# A nanobody against a nuclear transport factor 2 family protein

Our target was a nuclear transport factor 2 family protein from Xanthomonadaceae: MGTVLFAAISGMCLFTFHADAQASSRAKNKADEWIGRDASDLLLQLRVDGGRVDIIEDDEAGETRYSWSTINPAWIETWTEQGPLQGVHRGVPIFGPGQTHERYHEATHRCTITFIADLDGIIRNWEMHGESCAWDVRRPKK

Our starting binder was this nanobody: QVQLVETGGGLVQPGGSLRLSCTASGFSIRKYVLTWYRQAPGKQRELVAVILNRRDRTNYTDSVRGRFTISRDNTKNMVYLQMNSLKPEDTAVYYCNVFNHDSWGQGTQVTVSS

The two are predicted to dock like this:
């Protein structure tokens, strides 16, 4: 269950709880398609499509973990207050320039997907954390 | 001083072969996933081949699959790219790197004359 952070910003954030559940299901289905694939396919595809993968070897567990993370970038919220009344012309108020304000928003974590390969480099499992992973997970190319 | 140096480029006729070498110094390549990239003039750098640090598993982009072979020699600390059946579209500067590493060497120019 997730809340779309952009629901209050213009009409482009029309996501609902229903849409979030559908997006989560899509992400899981895409990740499942990687099971049984060679991790080299993953690395080839991620470099072509962009993105960053952290590679962590765990010899004791007999696995290699390929962690892919995306973020919502930092951004600056801006808004402008109405300027001061400067006069009235034919019954219509005339306003001066408004004052612009800014608020800094730090980057936030969006999606982390970890593919877990065995010692032969074959993906056997995955872990997924985040609210928007459906947009960040890609199916393996045929 | 960590360094990857590419060599072996040159001018070759279509259909010819070249073998690129990448010599690593200042670190051991054994634990790392290694890559070859190429960049043609005016184009984005693209991944060509990857070799995993386990079992020497490899993969290639479709444009080079069957023609190029990536390999590694951990004892010599070297990575190779054997390029066969070269085509004019393979003309580019070729770079060796550790996967996910931000720094690039000078690369080695491969030119396939038409």
């Amino acid at each position: 269950m997730g809340t779309v952070l952009f629901a209050a910003i213009s009409g482009m954030c029309l996501f609902t709880f229903h849409a979030d559940a559908q997006a989560s299901s899509r992400a899981k289905n895409k990740a499942d398609e990687w099971i049984g694939r060679d991790a080299s396919d993953l690395l080839l595809q991620l470099r072509v499509d962009g993105g960053r993968v952290d590679i962590i070897e765990d010899d004791e567990a007999g696995e290699t973990r390929y962690s892919w993370s995306t973020i919502n970038p930092a951004w600056i919220e801006t808004w402008t207050e109405q300027g001061p009344l400067q006069g009235v012309h034919r019954g219509v108020p005339i306003f001066g320039p408004g004052q612009t304000h800014e608020r800094y928003h730090e980057a936030t974590h969006r999606c982390t997907i970890t593919f877990i390969a065995d010692l032969d480099g074959i993906i056997r499992n995955w872990e997924m954390h985040g609210e928007s992973c459906a947009w960040d997970v890609r199916r393996p190319k045929k | 001083q960590v360094q990857l140096v590419e060599t072996g480029g040159g001018l070759v006729q279509p259909g010819g072969s070249l073998r690129l070498s990448c010599t690593a110094s200042g670190f051991s390549i054994r634990k790392y996933v290694l890559t070859w990239y190429r960049q043609a003039p005016g184009k984005q750098r693209e991944l060509v081949a990857v070799i995993l640090n386990r079992r020497d598993r490899t993969n290639y982009t479709d444009s080079v699959r069957g023609r190029f072979t990536i390999s590694r020699d951990n004892t010599k600390n070297m990575v190779y790219l054997q390029m066969n059946s070269l085509k004019p579209e393979d003309t580019a500067v070729y770079y060796c790197n550790v996967f996910n590493h931000d720094s690039w060497g000078q690369g080695t120019q491969v030119t396939v004359s038409s």

Residues are numbered sequentially along each chain, without an antibody numbering scheme. Every structure and effect you will see was computed, by comparing predicted interfaces, and none was measured.

The site on the target combined helical residues, including S40, L43 and L44, with strand residues V53 and I55, bordered by the acids D38, D41, E57, D59 and D120.

The starting binder met the hydrophobic part with V33 of CDR1, framework L47 and F99 of CDR3, while its Y37 hydrogen-bonded to target R47. CDR2 faced the acids with R54, R55 and R57. Each variant was compared with its parent, the best design up to that point. Substitutions always refer to the binder.

## 1. N53D and N100L

With N53D and N100L, predicted engagement of the target waned. Binder N53 in CDR2 had hydrogen-bonded to target E57, and N100 in CDR3 to the backbone of target V53. The variant could not be placed reliably. Aspartate may have repelled E57, and leucine has no side-chain hydrogen bond to offer, but we could not separate these effects.

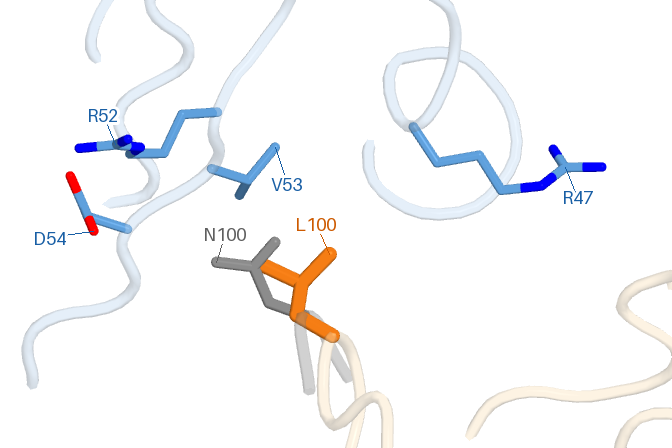
N100L is shown near target R47, R52, V53 and D54, with the old side chain gray, the new one orange and target residues blue. Here and below, any dashes link polar atoms that lie close in one sampled model; the description keeps to bonds found in a majority of the models.

## 2. V50T and N100V

For V50T with N100V, modelled binding deteriorated relative to the parent, and no dependable pose emerged. Binder V50 in CDR2 had just grazed target S40 and L43. Threonine brought a hydroxyl toward that partly hydrophobic surface, while valine removed the polar group of N100. Either could have mattered.

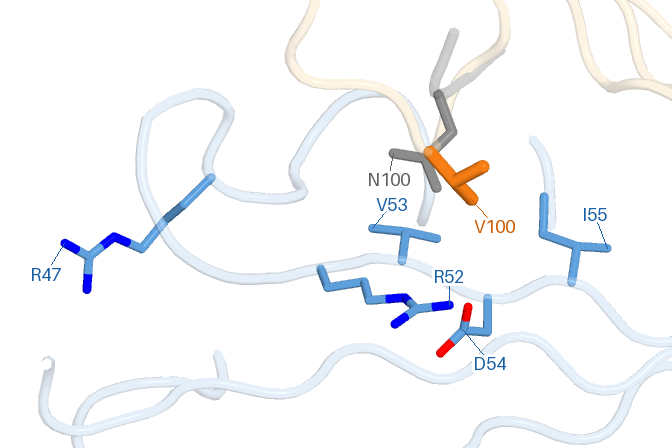
N100V is shown with target R47, R52, V53, D54 and I55.

## 3. N59Y

The N59Y substitution compromised predicted affinity. Binder N59 in CDR2 had nestled against target S40 and L44 and hydrogen-bonded to D41. With tyrosine, the binding arrangement became uncertain. This was a lone substitution, so the cost belonged to it; the ring was probably too large for a spot against the helix.

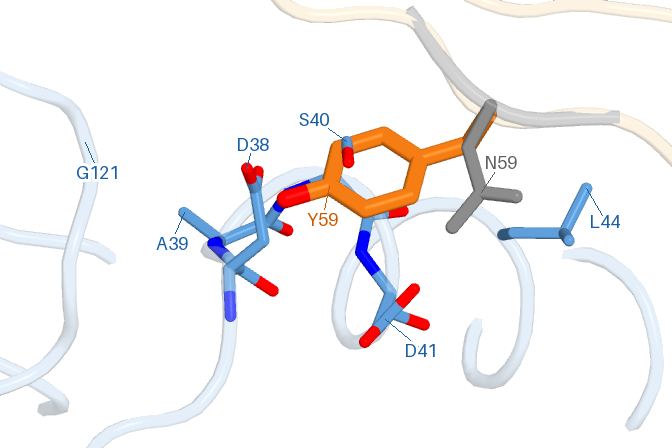
N59Y, laid onto the parent's pose, is shown near target S40, D41 and L44.

## 4. V50F and F99G

V50F and F99G in the binder weakened computed binding and left its placement unclear. Binder F99 had lain across target L43, R47, V53 and I55, and glycine removed that whole side chain. A new ring at position 50 evidently did not compensate, and may itself have crowded the helix.

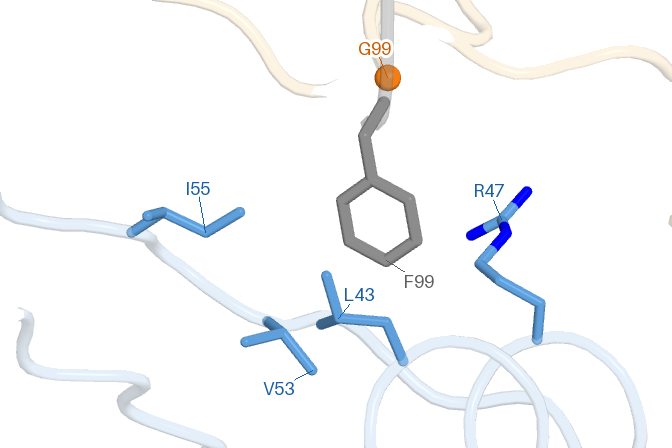
F99G, laid onto the parent's pose, is shown with target L43, R47, V53 and I55.

## 5. V33T and R54W

In the V33T and R54W variant, predicted engagement declined, with no convincing complex. Binder V33 had rested on target L43 and I55, while R54 had formed salt bridges with E57 and D59 and leaned on L119. The pair made a hydrophobic contact more polar and took a positive charge away from the acids, both plausible costs.

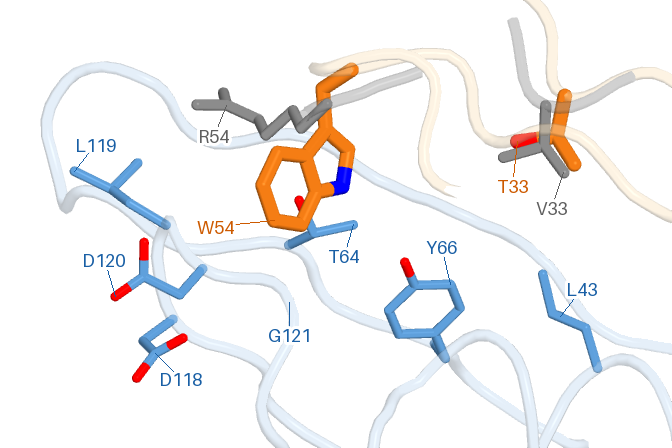
R54W and V33T are shown with target residues including L43, Y66, L119 and D120.

## 6. N53S

For N53S, modelled binding improved over the parent. Serine kept the hydrogen bond that asparagine had made to target E57, and binder K31 in CDR1 gained a salt bridge with target D59. Perhaps the shorter side chain let the neighbouring loops settle closer to the acids. This variant became the parent.

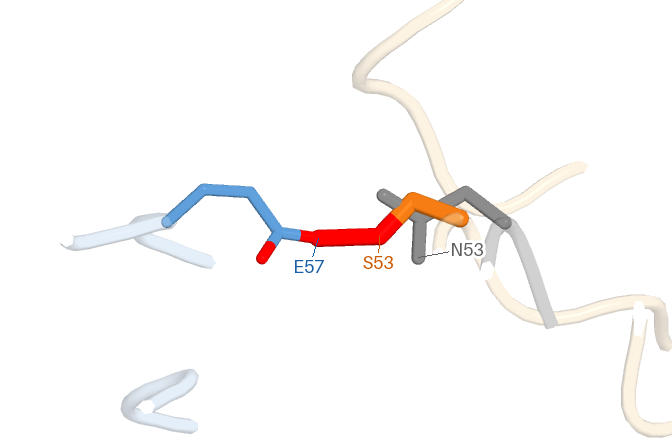
N53S is shown with target E57.

## 7. S53N and D56N

The S53N and D56N substitutions reduced predicted affinity. Binder position 53 still bonded to target E57, and position 56 had no lasting contact either way. Binder Y37, L47 and F99 picked up target R47, but K31 lost its bridge to target D59, and V50 its packing against target L44. That looked like a reversal of the serine's benefit, although D56N could have contributed.

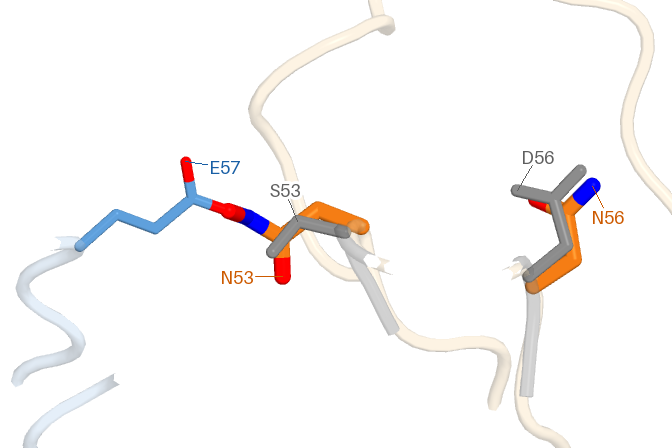
S53N and D56N are shown with target E57.

## 8. R54L and R55D

R54L and R55D in CDR2 greatly weakened computed binding, and the variant found no reliable position. Binder R54 had paired with target E57 and D59, and R55 with target D120. Consider the charges: one arginine became neutral and the other negative, facing an acidic surface. Attraction had probably given way to repulsion.

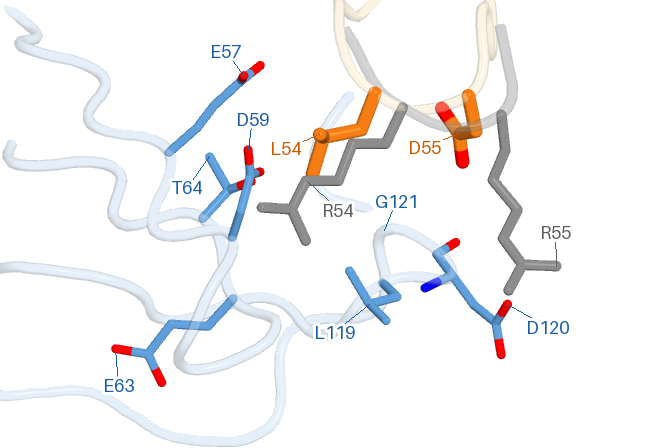
R54L and R55D are shown with target residues including E57, D59, L119 and D120.

## 9. S53F and R55G

With S53F and R55G, predicted engagement fell sharply, leaving no trustworthy pose. Phenylalanine could not donate the hydrogen bond that binder S53 had made to target E57, and it needed far more room. Glycine could not replace the salt bridge to target D120. We could not tell which mattered more.

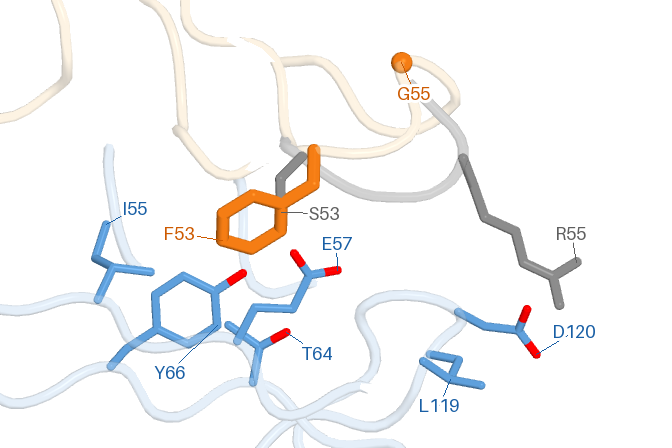
S53F and R55G are shown with target residues including I55, E57, L119 and D120.

## 10. R55Y and N59Q

For R55Y with N59Q, modelled binding deteriorated severely, and the docking was unresolved. Tyrosine removed the charge facing target D120. In this parent, binder N59 had hydrogen-bonded to target S40 and D41 and touched L44; glutamine kept the amide but lengthened its reach, possibly spoiling the fit.

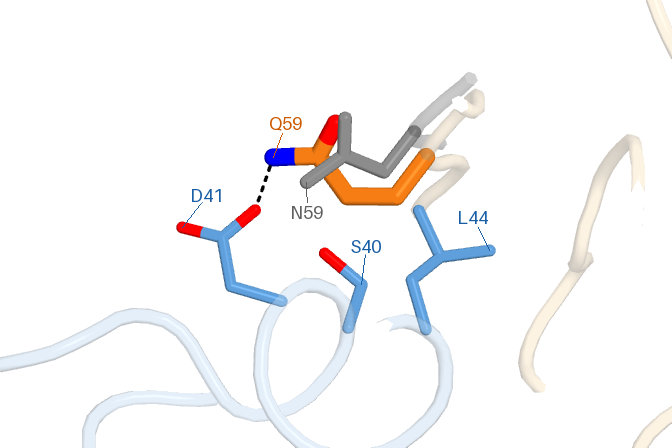
N59Q is shown with target S40, D41 and L44.

## 11. L52H and N59H

The L52H and N59H substitutions cost a great deal of predicted affinity. Binder L52 in CDR2 and N59 had both pressed against target S40. No clear arrangement emerged for the variant, but rigid, polar rings may have fitted this stretch of helix less well than leucine and a compact amide.

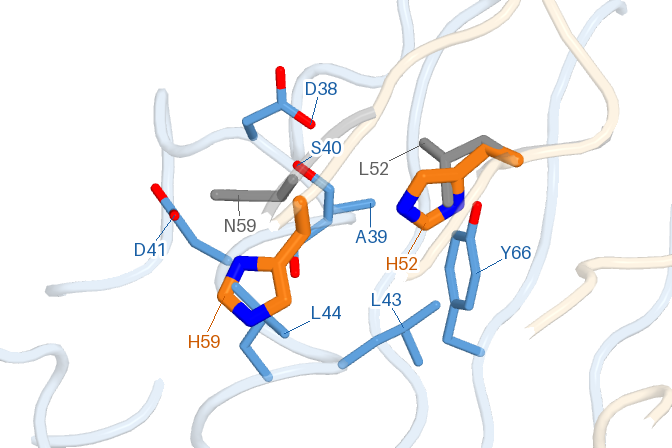
N59H and L52H, laid onto the parent's pose, are shown near target A39, S40, D41, L43 and L44.

## 12. Y32N and T58A

Y32N in CDR1 and T58A in CDR2 strengthened computed binding. Binder position 32 made no persistent contact before or after, and position 58 only brushed target S40 in both designs. Binder K31 did gain packing against target E57. The effect may have come through loop shape, since the direct contacts did not explain it. Both substitutions were carried forward.

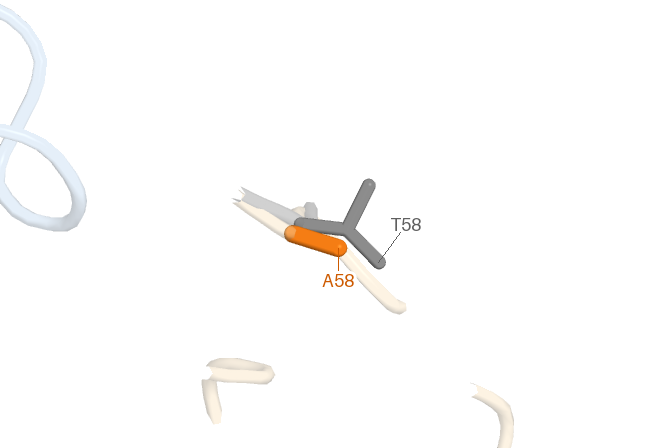
T58A is shown, with no target residue near enough to draw.

## 13. V33I and R57E

In the V33I and R57E variant, predicted engagement dropped steeply, without a credible pose. Binder R57 had formed a salt bridge with target D38, lain against D120 and hydrogen-bonded to its backbone. Glutamate put a negative charge among those acids, the likelier culprit, though isoleucine also added bulk against target L43 and I55.

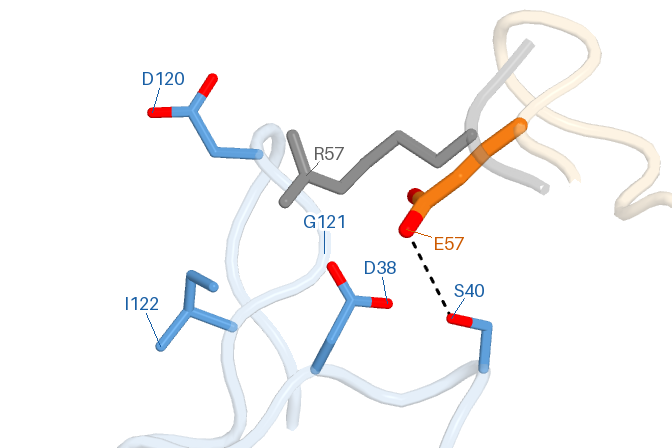
R57E is shown with target D38, S40, D120, G121 and I122.

## 14. V33I and L52F

For V33I with L52F, modelled binding was much poorer than the parent's, and placement was uncertain. Binder V33 had contacted target L43 and I55, and L52 had sat against target A39 and S40. Both replacements stayed hydrophobic but grew, suggesting that there was little spare room at one position or both.

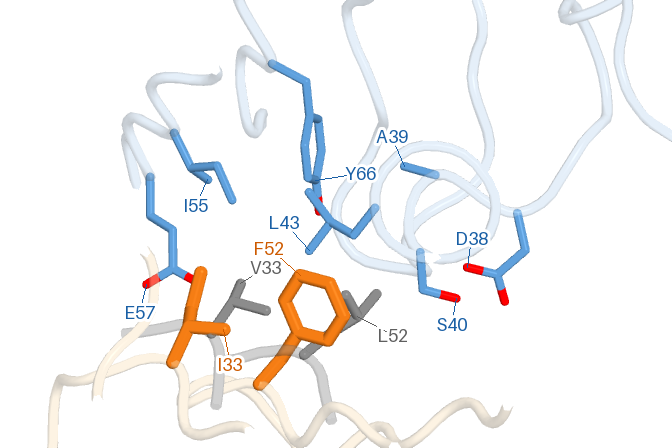
L52F and V33I are shown with target residues including A39, S40, L43 and I55.

## 15. L52Y and A58M

The L52Y and A58M substitutions badly compromised predicted affinity, and no well-defined complex formed. Tyrosine put another ring where leucine had met target A39 and S40, while methionine lengthened a side chain that had only skimmed S40. Crowding was again a reasonable guess, though neither change was tested alone.

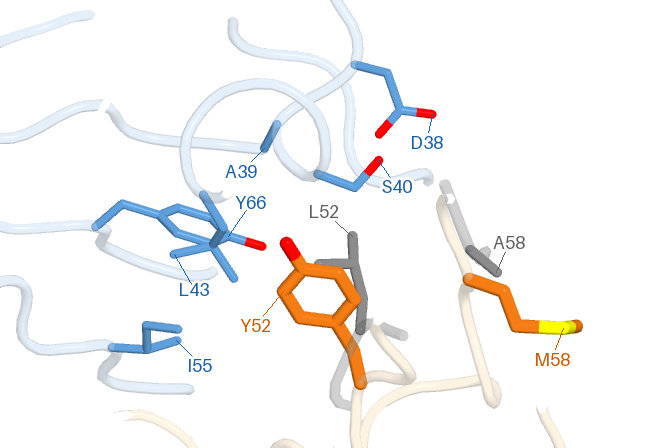
L52Y and A58M are shown with target residues including A39, S40, L43 and Y66.

## 16. D56N

D56N in the binder left computed binding about as it was, so the parent stayed. Neither residue held a steady contact with the target, although binder N59 lost its hydrogen bond to target D41. Removing a negative charge that had no direct partner apparently bought nothing. This also pointed to S53N as the likelier cause of the decline in variant 7.

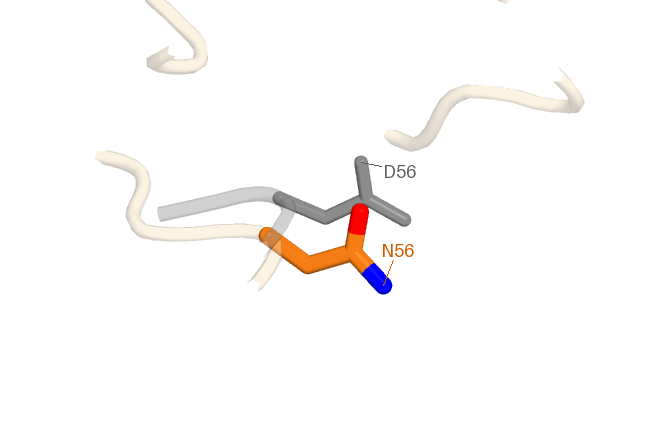
D56N is shown, with no target residue within drawing range.

## 17. R57S and F99S

With R57S and F99S, predicted engagement waned. Serine at binder position 57 hydrogen-bonded to target D38, but the salt bridge and the contacts with D120 were gone. Serine at 99 still touched target I55 but no longer reached L43 or V53. Binder N100 gained a hydrogen bond to the backbone of target I55, apparently too little to offset those losses.

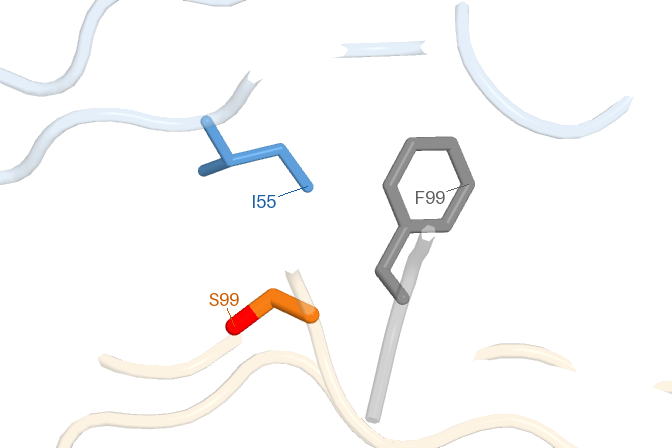
F99S is shown with target I55, with the parent laid onto the variant's pose.

## 18. N100G and D102N

For N100G with D102N, both in CDR3, modelled binding improved. In this parent, binder N100 had only grazed target R52 and V53, and glycine kept a faint contact with V53. Position 102 had no regular partner before or after, and binder N59 lost its hydrogen bond to target D41. The contacts did not account for the gain; a freer loop or less negative charge might have helped. Both substitutions were kept.

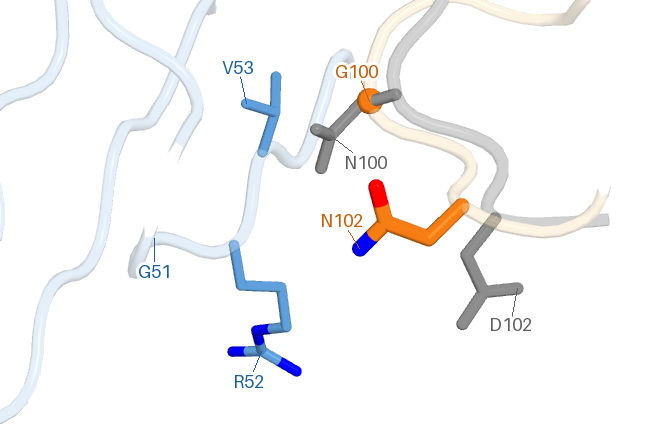
N100G and D102N are shown with target G51, R52 and V53.

## What the predictions favored

Variant 18 was the best overall, carrying Y32N, N53S, T58A, N100G and D102N: QVQLVETGGGLVQPGGSLRLSCTASGFSIRKNVLTWYRQAPGKQRELVAVILSRRDRANYTDSVRGRFTISRDNTKNMVYLQMNSLKPEDTAVYYCNVFGHNSWGQGTQVTVSS

It was predicted to bind far better than the starting design, with moderate confidence in its interface.

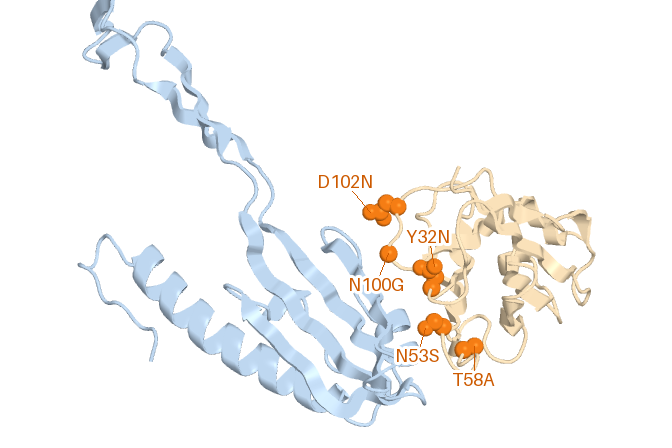
The final complex is shown with the target pale blue, the binder pale orange and the side chains that differ from the start as orange spheres.

So what did this target want? The predictions favored positive charges facing its acids: binder R54 against target E57 and D59, R55 against D120, R57 against D38, and K31 against D59. At binder position 53 they favored serine, a small, neutral hydrogen-bond donor to target E57.

They also favored well-fitted hydrophobic cover, with binder F99 across target L43, V53 and I55, V33 on L43 and I55, and L47 and V50 on L44. Near target S40, they preferred leucine at binder position 52 and asparagine at 59. The substitutions kept at 32, 58, 100 and 102 lay at or beyond the edge of the interface.

The things to avoid were removing or reversing the CDR2 arginine charges, shrinking F99, and crowding the helix with rings at 50, 52 or 59. Of those warnings, only tyrosine at 59 was tested alone; the rest were inferred from pairs.